# Changing a minibinder against a Nitrospira TonB protein

The target is a TonB C-terminal domain-containing protein from unclassified Nitrospira.

Target sequence: MGRWITDLEKHYPATLRLEGVQGKVVLVAMLHENGTLTDVKIAKSSGNTVLDQAAIADVEQGPPIKLSRPLGRPQRPIKFSISYDLKTAR

Starting binder: EENSSGLELNIEVDMYLFNEDGEVEHRLRVRGRVPASREAISAFIQSAIARLINAAAEGEKEAEIEEED

Here is the predicted structure of the unmutated complex.
């Protein structure tokens, strides 16, 4: 396929998709009252740099989070883990 | 939504919201199955964080946990 698929595979764990491997990345970030996340950092690596970078990109590249209620503070730290388990849906 | 790649991702986001003292104030875990695309994954993660903040703002003292095996 084209270069755009290669770029997606670099940011999205294509190697893990091909092998069926799952991974877990623990991140920390600062949530702002306007719904943005800043200072996104890996708190615990999955052991796979490609997955770690994909997780940061997934968090950073979305639109601002739409809060249905006020945050109540200018910013709040959050910690979260993302577990990726890639399976064919067939 | 949408594309017929046929490939889906099981994703779990387990989140902790901290207070000013650095202690866990609220926790939420969400699980989902989404198309294996950056757009769908990012939207899922951001929706999960929004749910965490919304639950915390409702004055829930207990964590709302969607636990299914």
């Amino acid at each position: 396929m084209g270069r755009w698929i290669t770029d997606l595979e670099k940011h999205y764990p294509a190697t893990l998709r091909l092998e069926g491997v799952q991974g877990k990345v623990v991140l920390v970030a600062m949530l702002h009252e306007n719904g943005t996340l800043t200072d996104v950092k890996i708190a615990k690596s999955s052991g796979n740099t490609v997955l770690d970078q994909a997780a940061i990109a997934d968090v950073e590249q979305g639109p601002p989070i739409k809060l249905s209620r006020p945050l109540g503070r200018p910013q709040r730290p959050i910690k979260f883990s993302i577990s990726y388990d890639l399976k064919t849906a067939r | 939504e949408e594309n017929s790649s046929g490939l889906e991702l099981n994703i779990e986001v387990d989140m902790y919201l901290f207070n000013e003292d650095g202690e866990v104030e609220h926790r939420l875990r969400v699980r989902g199955r989404v198309p294996a695309s950056r757009e769908a994954i990012s939207a899922f993660i951001q929706s999960a964080i929004a749910r965490l903040i919304n639950a915390a703002a409702e004055g829930e003292k207990e964590a709302e946990i969607e636990e299914e095996d």

All structures and binding outcomes here are computed rather than measured, with candidates ranked by how a model scores their interface.

## p.Glu12Asp

What does p.Glu12Asp do in the binder's first strand?

Predicted binding is essentially unchanged, so the starting binder remains the parent sequence. Both residues form a backbone hydrogen bond with target Ser83, which probably makes side-chain length unimportant here.

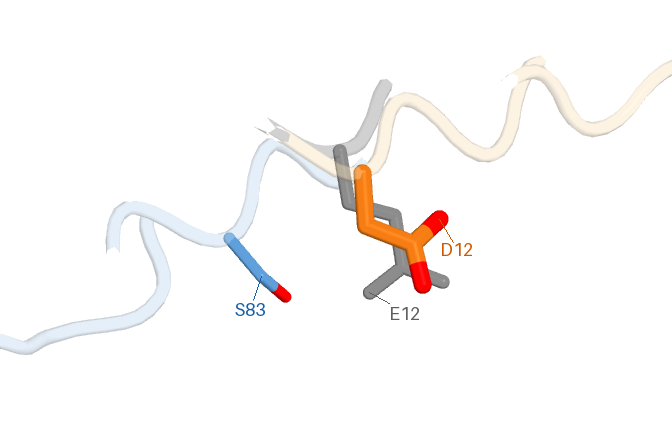
The p.Glu12Asp site with target Ser83, showing the old side chain in gray, the new one in orange and the target in blue. Each close-up shows one of several predicted models, with close polar atoms joined by dashes; the text goes by what most predictions agree on, which may be fewer bonds.

## p.Leu9Met and p.Phe18Tyr

How do p.Leu9Met and p.Phe18Tyr fare together on that strand?

The candidate ranks about level and is set aside. Met9 keeps leucine's contacts with target Tyr84, Asp85 and Leu86 and adds Val21. Tyr18 retains target Arg76 and Lys79 but no longer rests against Pro77 and Ile78, so gains and losses may offset each other.

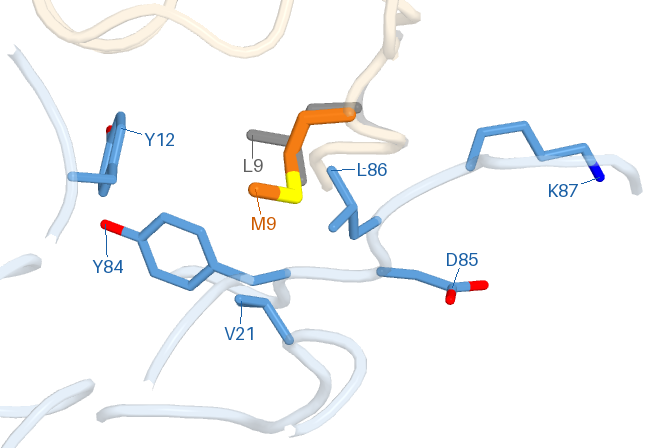
The p.Leu9Met site with target Val21, Tyr84, Asp85 and Leu86.

## p.Leu17Asp and p.Arg38Leu

What follows from p.Leu17Asp in the first strand and p.Arg38Leu in the helix?

The score hardly moves, and neither change is kept. Asp17 loses leucine's contact with target Arg76, while Leu38 trades a hydrogen bond to target Gln61 for nonpolar contact with Leu8. Binder Glu25 also loses its salt bridge to Arg76. The contacts do not clearly explain why these losses are tolerated.

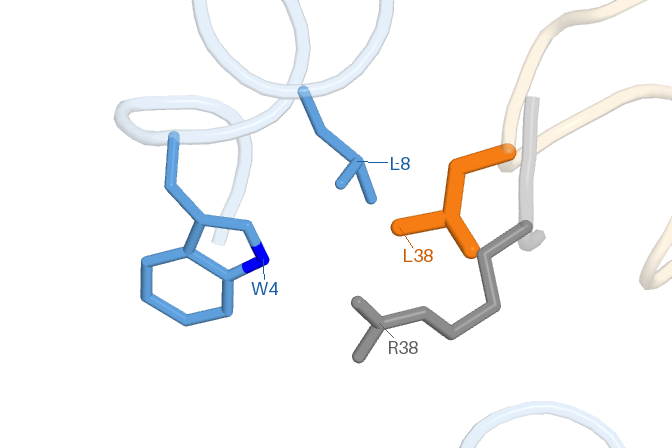
The p.Arg38Leu site with target Trp4 and Leu8, the old binder overlaid on the new pose.

## p.Glu8Asn and p.Glu20Arg

What happens when p.Glu8Asn and p.Glu20Arg replace acidic side chains?

Binding is predicted to stay similar, and the parent sequence stands. In the strand, Asn8 loses the backbone bond to target Lys87. In a loop, Arg20 still lies against target Arg73 despite their like charges, suggesting that charge matters little there.

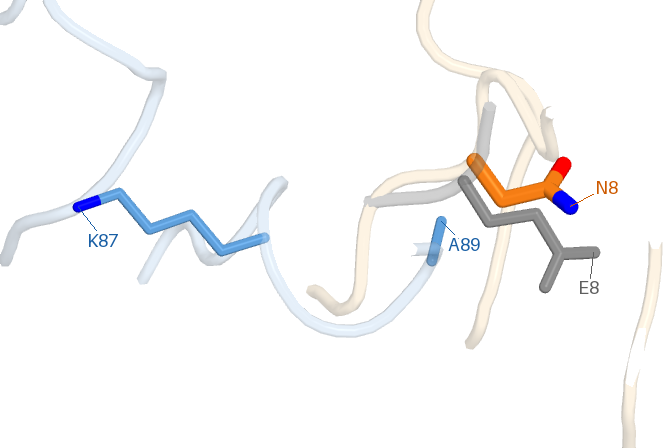
The p.Glu8Asn site with target Lys87 and Ala89.

## p.Val13Leu and p.Arg38Lys

How does p.Val13Leu rank alongside p.Arg38Lys?

The pair roughly ties with the parent sequence and is dropped. The larger Leu13 reaches from the strand to target Ile82, while binder Ile11 loses that contact. On the helix, Lys38 gives up the hydrogen bond to target Gln61, which again appears dispensable.

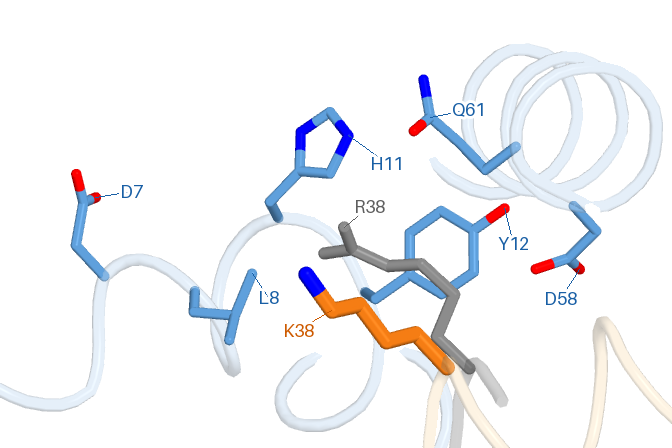
The p.Arg38Lys site with target residues including Asp58 and Gln61.

## p.Ile41Val

What is the effect of trimming a helix side chain with p.Ile41Val?

The ranking holds steady, and isoleucine stays. Valine still sits against target Tyr12 and Asp58, so a smaller branched side chain seems sufficient.

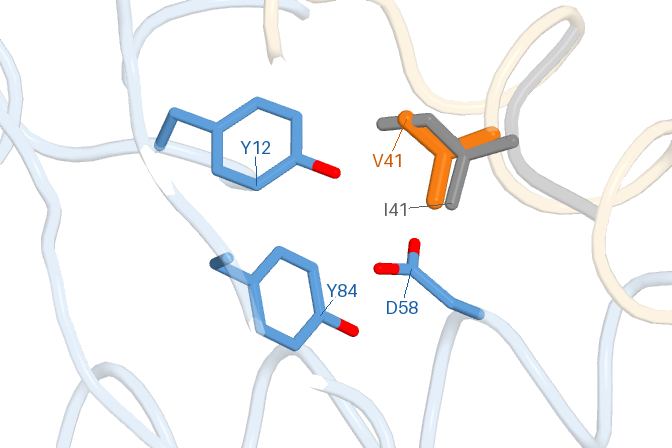
The p.Ile41Val site with target Tyr12, Asp58 and Tyr84.

## p.Glu25Asp

Does p.Glu25Asp in the second strand alter predicted binding?

Not appreciably, so it is not adopted. Aspartate is shorter but carries the same charge and preserves the salt bridge to target Arg76.

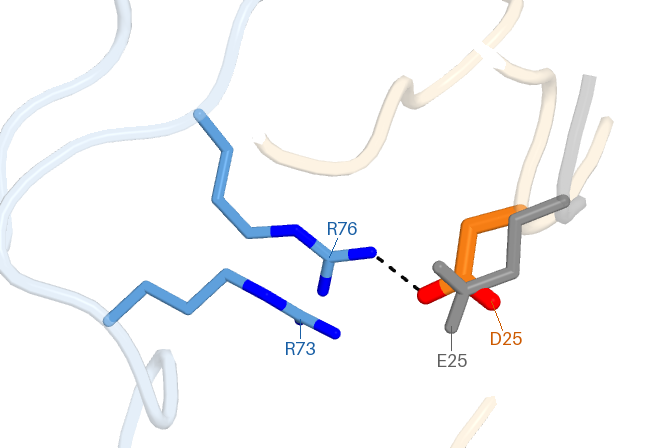
The p.Glu25Asp site with target Arg73 and Arg76.

## p.Tyr16Met

What comes of removing an aromatic ring with p.Tyr16Met?

This candidate is comparable by the score and goes no further. Either residue pairs with target Lys79 through the strand backbone, a bond that needs no ring.

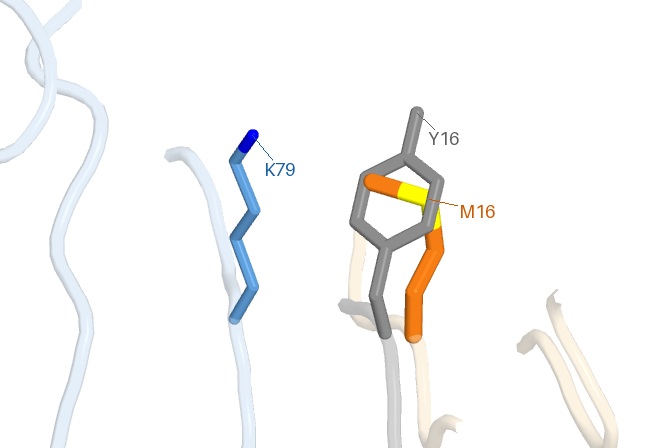
The p.Tyr16Met site with target Lys79.

## p.Glu20Ala

How does the loop change p.Glu20Ala fare?

It ranks much like the parent sequence, which is retained. Alanine only grazes target Arg73, where glutamate lies against it, so that contact probably contributes little.

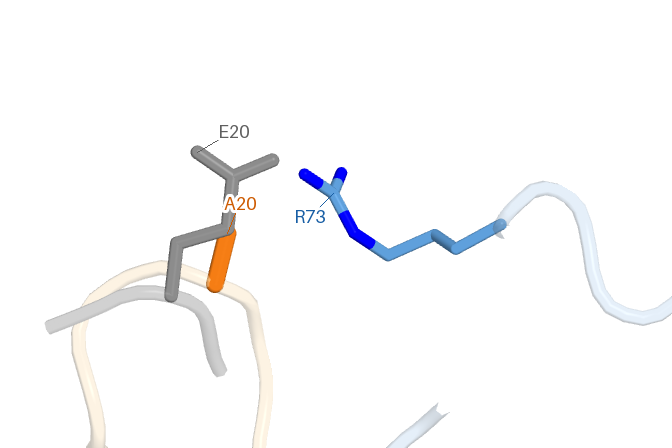
The p.Glu20Ala site with target Arg73.

## p.Glu25Gln

What happens when p.Glu25Gln removes a charge from the second strand?

No real difference in binding is predicted, and glutamate remains. The salt bridge to target Arg76 becomes a hydrogen bond, suggesting that the charge is optional.

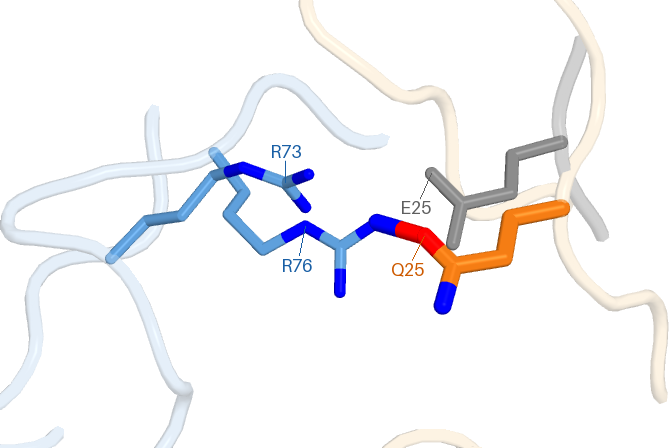
The p.Glu25Gln site with target Arg73 and Arg76.

## p.Glu12Trp

Where does a candidate with the bulky p.Glu12Trp rank?

It lands about level and is not carried forward. The pose shifts, however: the backbone partner of binder residue 12 moves from target Ser83 to Asp85, and binder Asn10 now pairs with target Lys87. The strand appears to slide into another register that scores similarly.

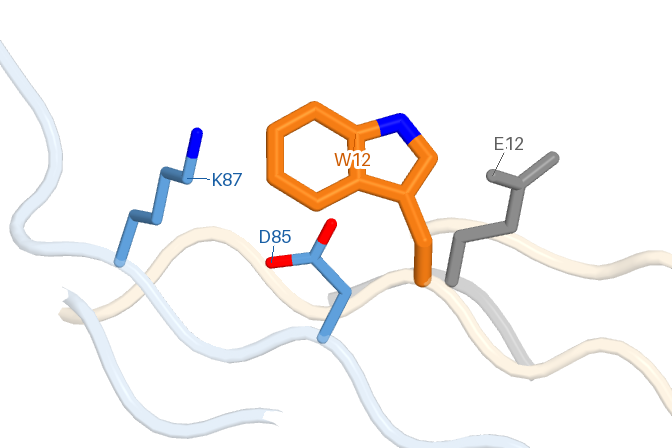
The p.Glu12Trp site with target Asp85 and Lys87, the old binder overlaid on the new pose.

## p.Tyr16Glu and p.Ala50Gln

What do p.Tyr16Glu in the strand and p.Ala50Gln in the helix do together?

Their predicted effect is neutral, leaving the parent sequence in place. Glu16 keeps the backbone bond to target Lys79. Gln50 settles against target Ile65 and Lys66, which alanine scarcely reaches, and hydrogen-bonds to the Lys66 backbone. The separate effects of the changes are unresolved.

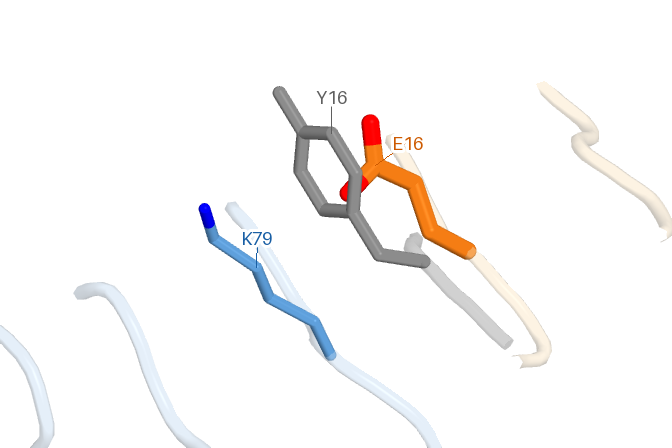
The p.Tyr16Glu site with target Lys79.

## p.Ala50His

What does p.Ala50His do at that helix position?

It is predicted to strengthen binding, and this candidate becomes the parent sequence. Histidine extends beyond alanine to lie against target Ile65 and Lys66. Elsewhere, binder Met15 and Leu17 gain contact with target Ile78, while binder Leu9 loses target Tyr84 and Asp85.

Gln50 reaches the same patch without a gain, so filling the space may not be enough. The flat ring may fit better, or the accompanying p.Tyr16Glu may mask a benefit from glutamine.

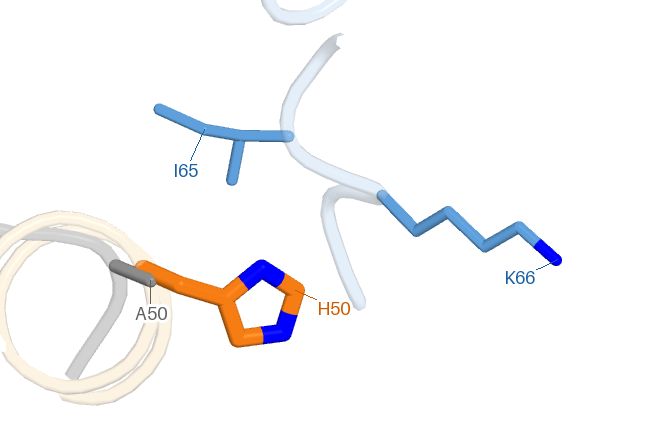
The p.Ala50His site with target Ile65 and Lys66, the old binder overlaid on the new pose.

## p.Glu12Val and p.Ala57Val

How do p.Glu12Val and p.Ala57Val affect the new parent sequence?

Together they are predicted to boost binding, and both join the parent sequence. Val12 keeps the backbone bond to target Ser83, and Val57 on the helix meets target Arg69 as alanine does. These unchanged partners do not explain the gain. Valine's preference for strands could help at position 12, or its extra bulk at 57, but neither change is tested alone.

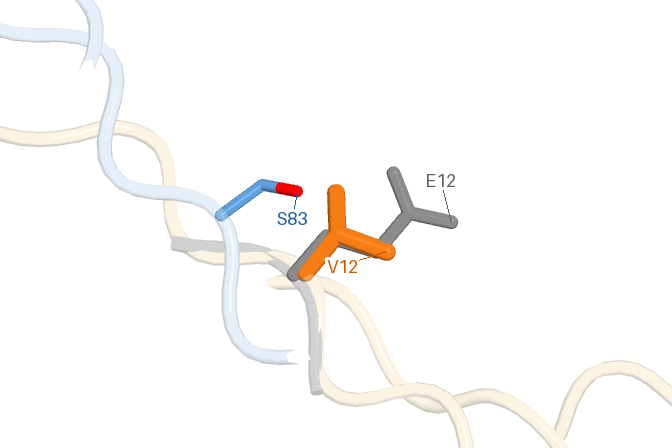
The p.Glu12Val site with target Ser83.

## p.Ser4Asn

What is the effect of p.Ser4Asn in the binder's N-terminal loop?

The score is much the same, so serine stays. Neither residue makes lasting contact with the target, which probably accounts for the result.

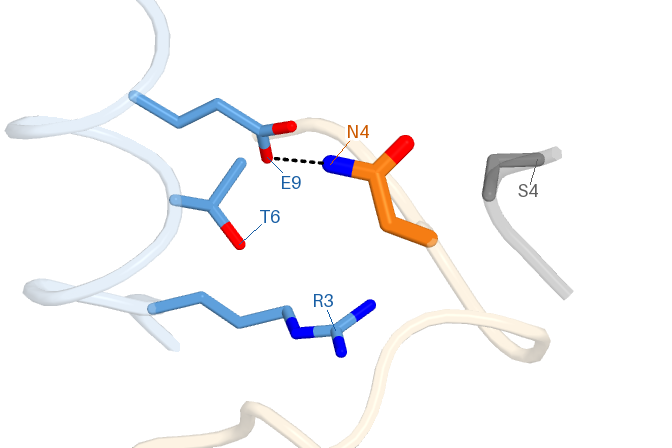
The p.Ser4Asn site with target Arg3, Thr6 and Glu9, the old binder overlaid on the new pose.

## p.Ser42Thr

What does adding a methyl group to the helix with p.Ser42Thr do?

Predicted binding holds about even, and the change is left out. Threonine preserves serine's hydrogen bond to target Asp58 and fits more closely against it, with no evident benefit.

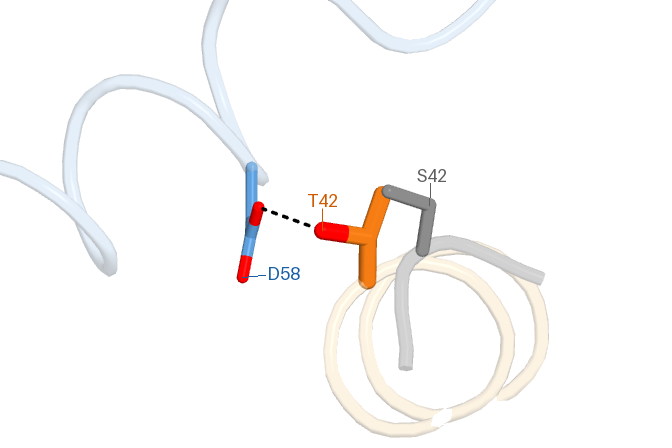
The p.Ser42Thr site with target Asp58.

## p.Glu58Ala

How does p.Glu58Ala fare farther along the binder's helix?

It ranks alongside the parent sequence and is not kept. Glutamate hydrogen-bonds to target Ser68 and leans on Arg69, whereas alanine merely brushes Arg69. Those interactions appear to add little.

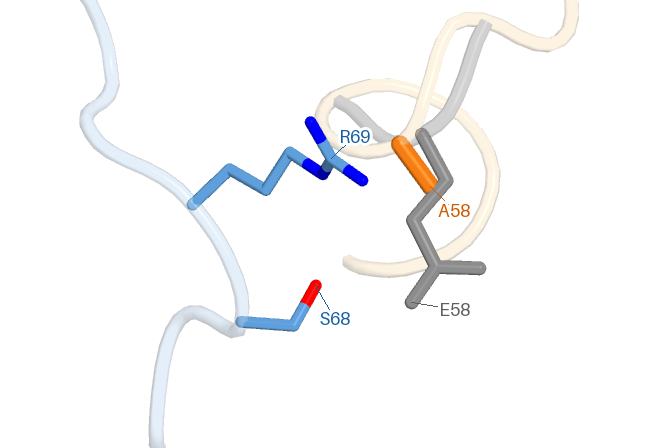
The p.Glu58Ala site with target Ser68 and Arg69.

## What does this target want from a binder?

The best candidate carries p.Glu12Val, p.Ala50His and p.Ala57Val. It ranks far better than the starting binder, and its interface is predicted with confidence.

Final sequence: EENSSGLELNIVVDMYLFNEDGEVEHRLRVRGRVPASREAISAFIQSAIHRLINAAVEGEKEAEIEEED

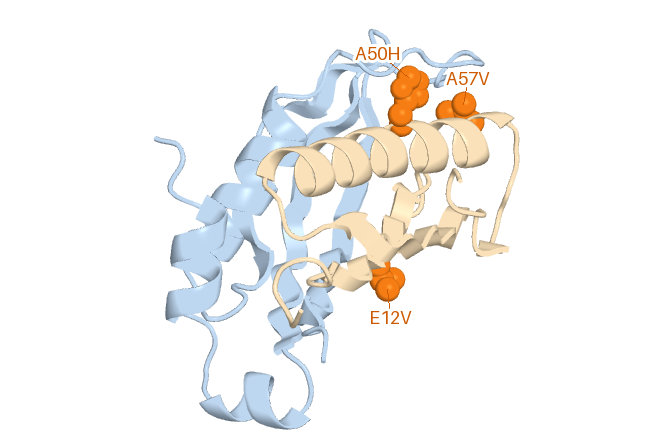
The final complex, with the target in pale blue, the binder in pale orange and the changed side chains as orange spheres.

The predictions favor a binder strand, residues 8 to 18, whose backbone pairs with the target strand from Arg76 to Lys87. Nonpolar binder side chains at 9, 11, 13, 15 and 17 cover target Leu86, Tyr84, Ile82, Phe80 and Ile78. The binder helix extends this hydrophobic surface with Ile45, Ile49 and Ile53, although no candidate tests those positions.

The clearest preference is for histidine at binder position 50, against target Ile65. Valines at binder positions 12 and 57 are favored as a pair. A small hydroxyl side chain at binder position 42 suits target Asp58, while charge appears optional at binder positions 20, 25, 38 and 58.

No candidate is predicted to weaken binding clearly, so no side chain is ruled out. The predictions do argue against relying on peripheral charge changes or extra contacts alone for a gain, and against tryptophan at binder position 12 if the strand register is to be preserved.